# A nanobody against a helix-turn-helix regulator

The target, a helix-turn-helix transcriptional regulator from Bacillales: AALYNEGREKERDPLRIHVRLKEVLKERNISQKELAEMTNIRPAAISELANNLRTTINREHVERIAEVLGI

The starting binder, a 116-residue nanobody: EVQLVESGGGQVETGGSLRLSCQASGSDMDAQQVAWFRQRPGKEREFVATIRFYPWLVTYGSSVKGRFTISRDNAKSTVYLQMNSLKPEDTAVYYCYASVRAPMSWGQGTQVTVSS

The two are predicted to dock like this:
């Protein structure tokens, strides 16, 4: 919807998910540490995902993060 | 618009108990996971407890484990935090967070004050 209007939303890049994580955390006023506590994911893994430090994405972690953040 | 509402805060003596409630205003809370955090004046927000309904998971912060219990009343769509054996260091504003489909995440907070 609003995040993916026609002028900008042709991209389906997994790296966009990583950039969106930092933005969503800021919007929700939740820290990476707090997200780790709620998802039972190691803080290092949250940090690596948020900073786009890996080429491989753990889908289960992404699903848990999305559920906690309502995205 | 849907907002979370905490209630049940107040003043209690050391050793006492309080039960906090978290509900969604305007609709039933159909969250997959709810958490409580608290913030003491001048301190960072601290994790207290979380409850995830499927698959089931309950986790407590180390400073409250054994004294606090998080639970849900399915009939009323309310999540509770039962706080027993309260100490002055439990004095804080308590916030609930819920993972709902709508873009609401945090309640406005309820003050808990534990006097010595």
């Amino acid at each position: 919807a609003a995040l993916y209007n026609e002028g900008r939303e042709k991209e389906r890049d997994p790296l966009r998910i990583h950039v969106r994580l930092k933005e969503v955390l800021k919007e929700r006023n939740i820290s990476q540490k707090e997200l780790a506590e709620m998802t039972n994911i190691r803080p290092a893994a949250i940090s690596e995902l948020a900073n786009n430090l890996r080429t491989t994405i753990n889908r289960e972690h992404v699903e848990r993060i999305a559920e906690v953040l309502g995205i | 618009e849907v907002q979370l509402v905490e209630s049940g805060g107040g003043q209690v003596e050391t050793g006492g108990s309080l039960r906090l409630s978290c509900q969604a205003s305007g609709s039933d809370m159909d969250a997959q996971q709810v958490a409580w955090f608290r913030q003491r004046p001048g301190k960072e927000r601290e994790f207290v407890a979380t409850i995830r309904f499927y698959p089931w998971l309950v986790t407590y912060g180390s400073s409250v484990k054994g004294r606090f219990t998080i639970s849900r009343d399915n009939a009323k769509s309310t999540v509770y935090l039962q706080m027993n054996s309260l100490k002055p260091e439990d004095t804080a504003v308590y916030y609930c967070y819920a993972s709902v489909r709508a873009p609401m995440s945090w309640g406005q907070g309820t003050q808990v004050t534990v006097s010595s």

The site comprises helical stretches around target Arg28, Met38 and Val68, with their adjoining loops. At the start, binder Ala35, Phe37 and Tyr97 gather around target Met38, while binder Arg45 forms a salt bridge with target Glu34. Numbering runs sequentially along each chain, without an antibody scheme, and all substitutions are in the binder.

Every structure and every effect on binding described here is computed rather than measured.

## CDR3 beside target Val68

Our model suggests that Tyr97Asp greatly hinders recognition of the target. The tyrosine lies against target Met38 and Val68 and hydrogen-bonds to the Val68 backbone, whereas the candidate has no reliably predicted pose. A short, charged aspartate is probably a poor replacement for a ring covering nonpolar side chains. The starting design remains the running best.

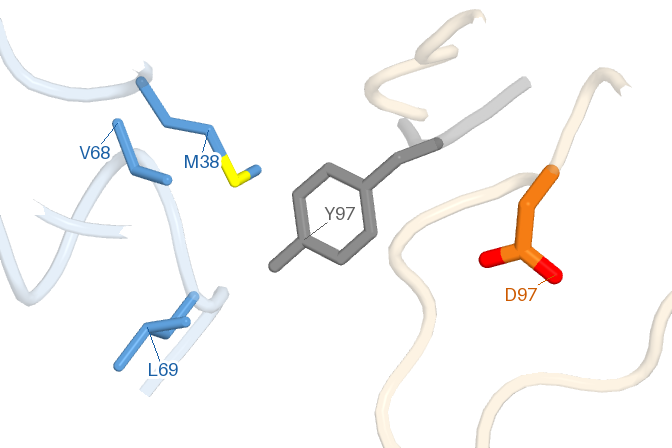
Tyr97Asp beside target Met38, Val68 and Leu69, with the old side chain gray, the new one orange and target residues blue. Throughout, dashed lines are the polar contacts of just the one model drawn; a bond that most other predictions lack is treated as absent in the text.

Scoring of Ser99Arg with Pro103Gly places the modelled candidate far below the running best. Binder Ser99 originally rests on target Val68, and binder Pro103 has no lasting contact. The candidate cannot be placed with confidence. Crowding by arginine or a looser loop from glycine could be responsible.

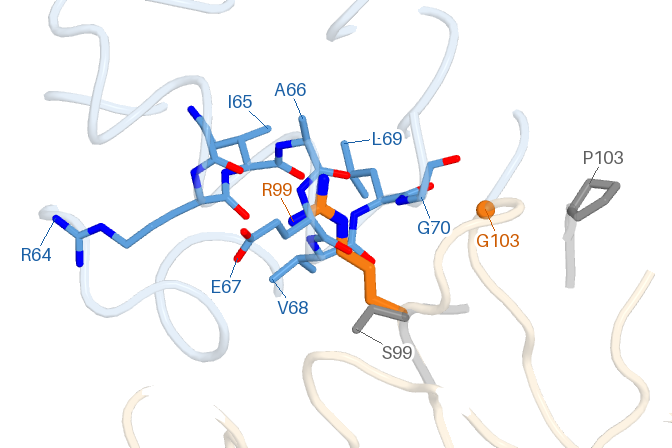
Ser99Arg and Pro103Gly laid onto the earlier pose, beside target residues Glu63 to Gly70.

## CDR1 and CDR2 along target Arg64 to Val68

The combined Gln32Arg and Gln33Ile change seems, in the prediction, to help. Binder Gln32 has no stable contact, but Arg32 reaches target Glu67. Position 33 trades a hydrogen bond to the target Met38 backbone for packing against target Glu67 and Val68, and binder Arg52 gains a salt bridge to the same glutamate. Complementary charge and nonpolar contact may both contribute, and the pair enters the running best.

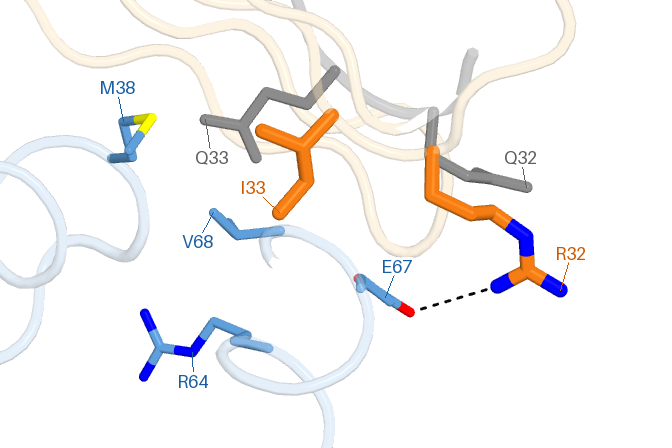
Gln32Arg and Gln33Ile with target Met38, Arg64, Glu67 and Val68.

Our model suggests that Tyr54Ile leaves recognition essentially unchanged. Either side chain only grazes target Glu67, so there appears to be little to gain or lose. The substitution is not kept.

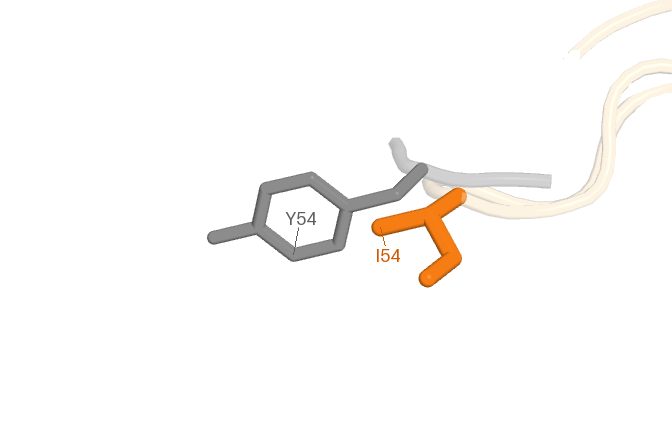
Tyr54Ile, with no target residue near enough to draw.

Scoring of Arg52Phe with Ser99Arg puts predicted binding below that of the running best. The binder adopts a different pose. Position 52 leaves target Arg64 and Glu67 for Arg28, Val68 and Leu69. Position 99 exchanges hydrogen bonds to the target backbone at Glu67 and Gly70 for one at Asn29, plus a salt bridge with target Glu34. This candidate alone cannot show which substitution is responsible.

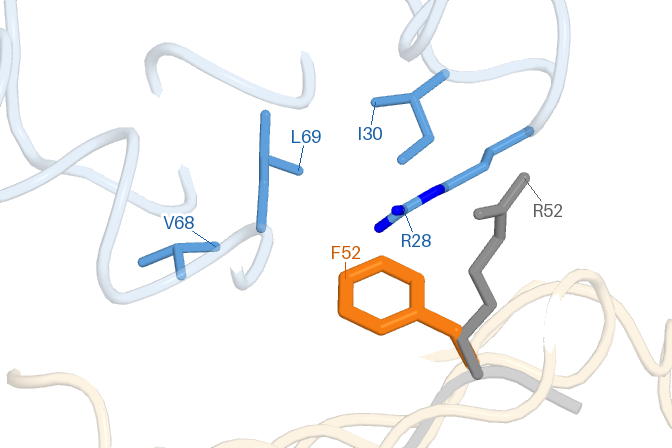
Arg52Phe with target Arg28, Ile30, Val68 and Leu69, the old binder laid onto the new pose.

The Arg52Phe change on its own is predicted to help. Arginine here pairs with target Glu67 but also presses against the like-charged target Arg64. Phenylalanine nestles among target Met38, Thr39, Arg64, Glu67 and Val68, probably relieving repulsion while burying nonpolar surface. Binder Phe47 and Thr50 gain contacts with target Met38, and binder Leu57 with target Arg64, although binder Ala35 and Trp106 each lose a contact. Phe52 is carried forward, and the comparison implicates Ser99Arg in the preceding loss.

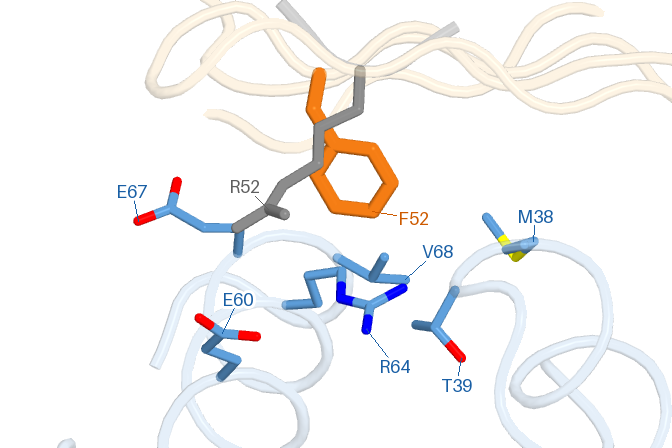
Arg52Phe among target Met38, Thr39, Arg64, Glu67 and Val68.

## CDR3 near target Arg28 and Gly70

Our model suggests that Met104Gln has no real effect on recognition. Methionine touches target Arg28 and Gly70, while glutamine makes no persistent contact, so that packing appears dispensable. The running best stands.

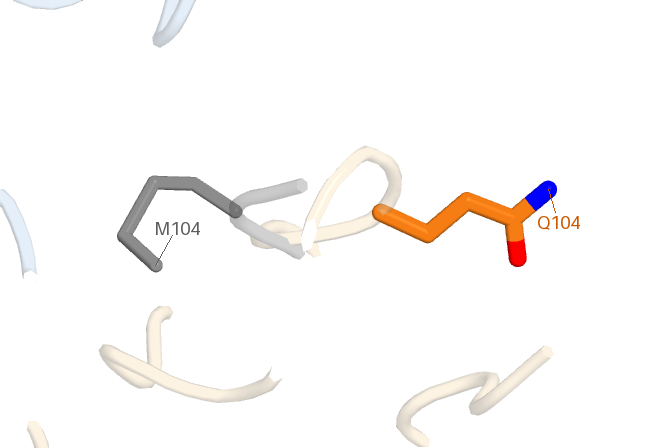
Met104Gln, the old binder laid onto the new pose, with no target residue in range.

Scoring of Ser99Trp places the modelled complex below the running best. Serine sits against target Val68 and hydrogen-bonds to the target backbone at Glu67, Val68 and Gly70. Tryptophan instead leans on target Arg28 and Gly70. Backbone groups at a helix end often need polar partners, and the added bulk apparently does not repay the lost bonds.

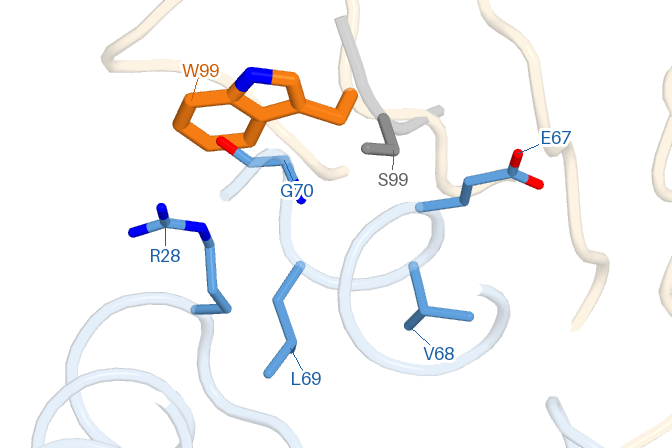
Ser99Trp with target Arg28 and Glu67 to Gly70.

The paired Val100Leu and Met104Glu change seems to do little to predicted binding. Binder Val100 only brushes target Gly70, and binder Met104 meets target Arg28 and Gly70. Neither replacement holds a contact, which suggests that both positions are peripheral. Neither is kept.

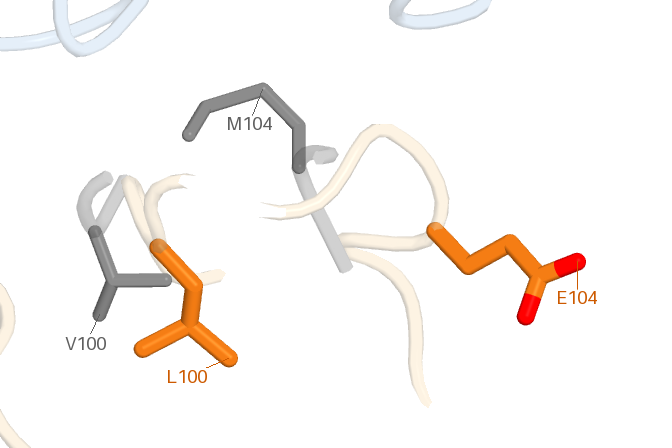
Val100Leu and Met104Glu, the old binder laid onto the new pose, with no target residue in range.

Our model suggests that Ser99Arg with Met104Glu leaves recognition about the same. Binder Arg99 gives up serine's backbone bonds and lies against target Arg28, Val68 and Leu69, bringing two positive charges together. Position 104 loses its contacts, and binder Thr50 its bond to target Met38. The contacts do not explain why these losses are tolerated, and the pair is not adopted.

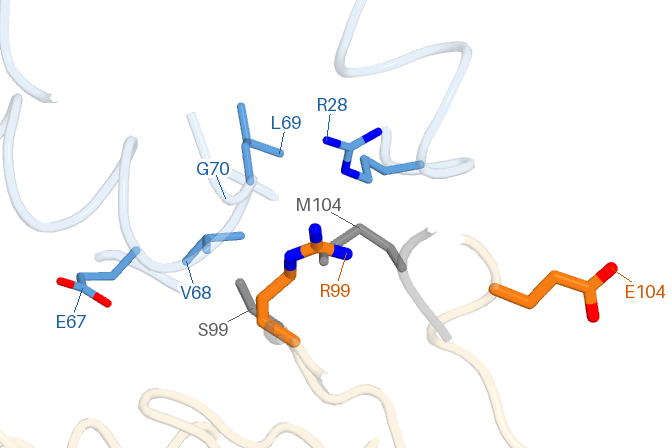
Ser99Arg and Met104Glu with target Arg28 and Glu67 to Gly70.

Scoring of Tyr97Phe with Val100Leu predicts poorer binding than the running best. The ring still covers target Ile30 and Met38 and touches Val68, but without a hydroxyl it loses the bond to the Val68 backbone. Position 100 loses its faint contact, and binder Ser99 no longer rests on target Val68. Since Val100Leu is tolerated in an earlier pair, the missing hydroxyl is the likelier cause, though it is not tested alone.

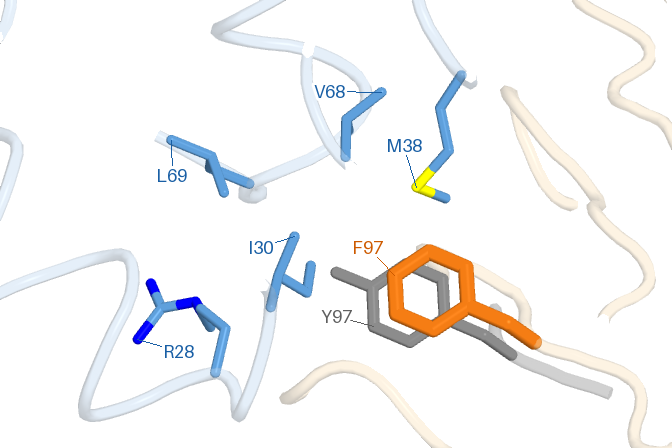
Tyr97Phe with target Arg28, Ile30, Met38, Val68 and Leu69.

The Met104Lys change seems to make no difference in the model and is set aside. Lysine abandons methionine's contacts with target Arg28 and Gly70, and binder Ser99 again loses its packing against target Val68. Position 104 appears largely indifferent to charge.

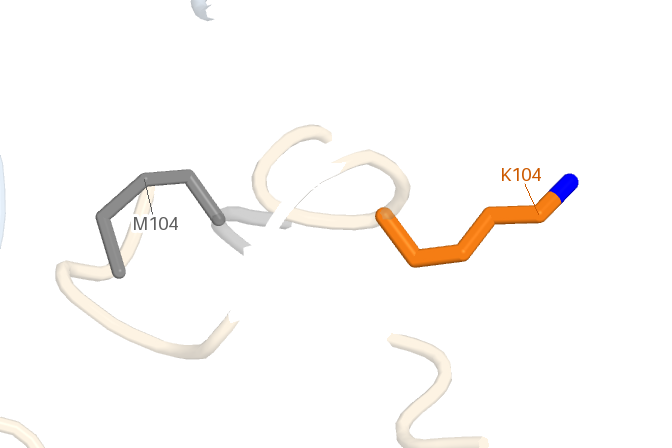
Met104Lys, the old binder laid onto the new pose, with no target residue in range.

## The loops around target Arg64 and Glu67

Our model suggests that Tyr54Arg with Pro55Ile enhances recognition. Neither outgoing residue has a regular partner on the target. Now binder Ile55 packs against target Arg64, and binder Arg54 skims target Glu67. The hydrogen bond to the target Met38 backbone passes from binder Thr50 to Thr59, which leaves target Asn40. New packing, favorable charge or a loop freed from proline could each contribute. Both substitutions join the running best.

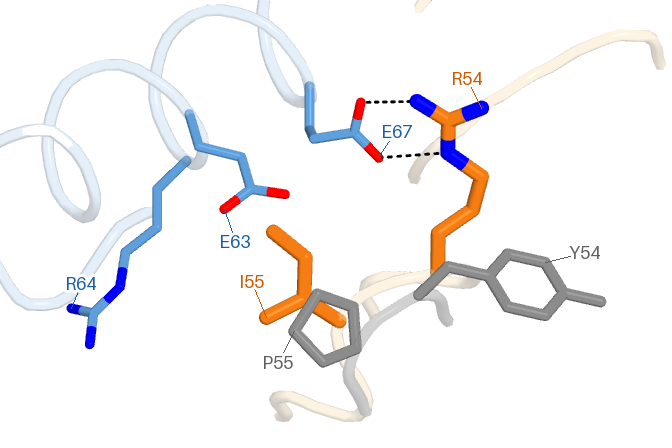
Tyr54Arg and Pro55Ile with target Glu63, Arg64 and Glu67.

Scoring of Ile33Val with Leu57Phe places predicted binding level with the running best, which stands. Valine preserves isoleucine's contacts with target Glu67 and Val68. Phenylalanine keeps leucine's contact with target Arg64 and adds Asn40, without evident benefit.

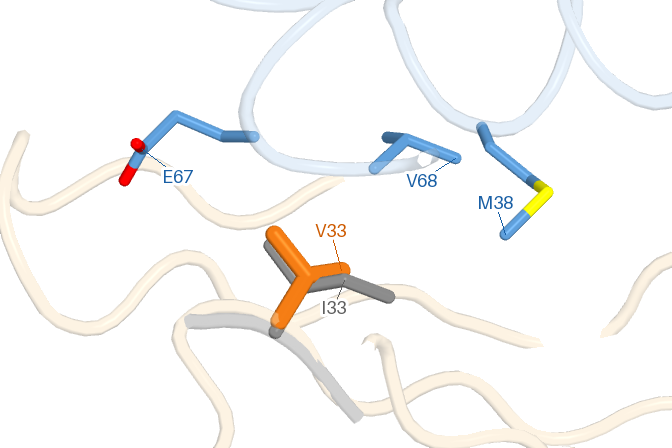
Ile33Val with target Met38, Glu67 and Val68.

The joint Leu57Phe and Met104Glu change seems neutral in the prediction and is not retained. Binder Phe57 again spans target Asn40 and Arg64, while position 104 now lacks a stable contact with either side chain. Leucine appears sufficient at position 57.

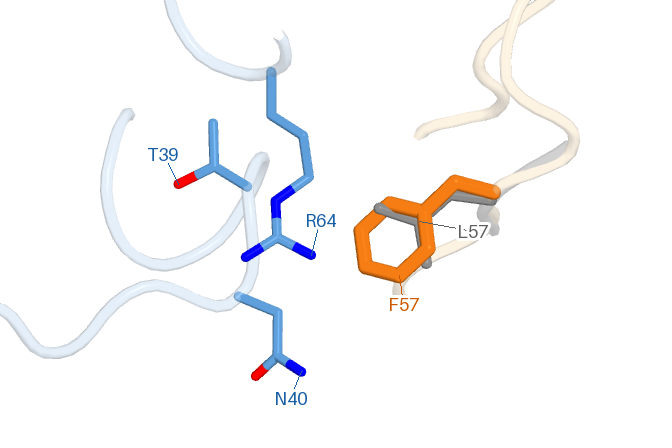
Leu57Phe with target Thr39, Asn40 and Arg64.

Our model suggests that Arg54Asn with Arg101His scarcely affects recognition. Asparagine turns a glancing contact with target Glu67 into a hydrogen bond, and position 101 stays disengaged. A positive charge at position 54 therefore seems unnecessary. The running best is unchanged.

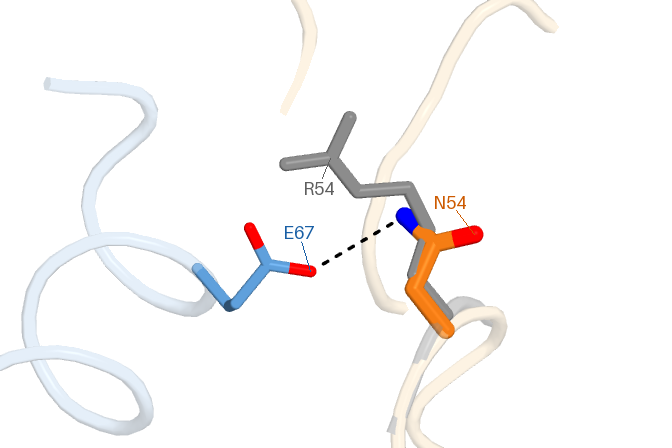
Arg54Asn with target Glu67.

Scoring of Ser99Arg alone places the modelled candidate below the running best. Serine bonds to the target Glu67 backbone and rests on target Val68, whereas arginine only just reaches target Gly70. Binder Met104 regains contact with that glycine, but binder Thr59 loses its bond to target Met38. The lost bonds plausibly matter, although arginine's earlier tolerance alongside Met104Glu suggests that the cost depends on context.

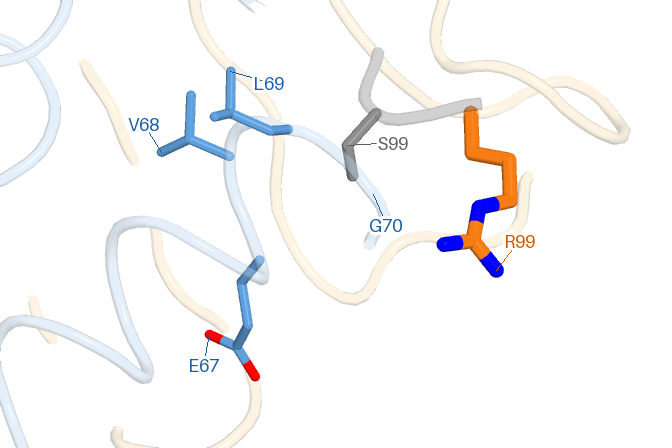
Ser99Arg with target Glu67, Val68, Leu69 and Gly70.

## The whole interface

The best design overall carries Gln32Arg, Gln33Ile, Arg52Phe, Tyr54Arg and Pro55Ile. Its interface is confidently modelled, and its predicted binding ranks far above that of the start.

Its sequence: EVQLVESGGGQVETGGSLRLSCQASGSDMDARIVAWFRQRPGKEREFVATIFFRIWLVTYGSSVKGRFTISRDNAKSTVYLQMNSLKPEDTAVYYCYASVRAPMSWGQGTQVTVSS

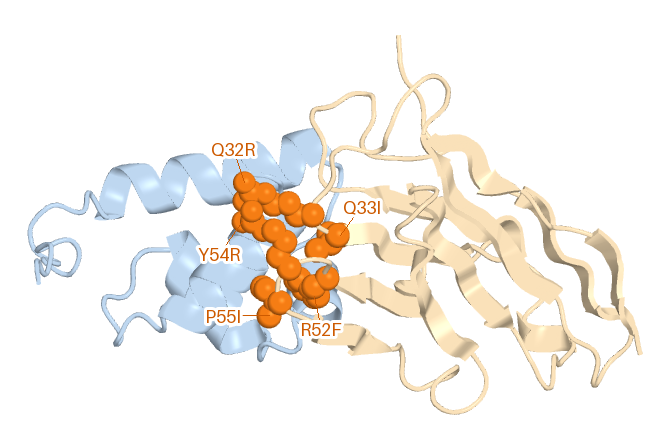
The final complex, target pale blue and binder pale orange, with side chains that differ from the start as orange spheres.

The predictions favor a binder that covers target Met38 and Val68 with nonpolar side chains and hydrogen-bonds to the nearby backbone. Binder Phe52 and Tyr97 supply rings, with the tyrosine hydroxyl probably contributing, and isoleucine or valine suits position 33. Small, polar Ser99 fits the helix end, and no candidate replacing it does better.

Around this center, binder Arg32 forms a salt bridge with target Glu67, and binder Ile55 and Leu57 lie along target Arg64, though the gains at positions 32, 33 and 55 come only from paired substitutions. Framework Phe37, Arg45, Phe47 and Trp106 contact the target between Arg28 and Met38 but remain untested. Binder positions 54 and 104 accept varied side chains.

The predictions disfavor arginine at binder position 52 beside target Arg64, the loss of tyrosine at position 97 and, in most settings, a bulky side chain at position 99.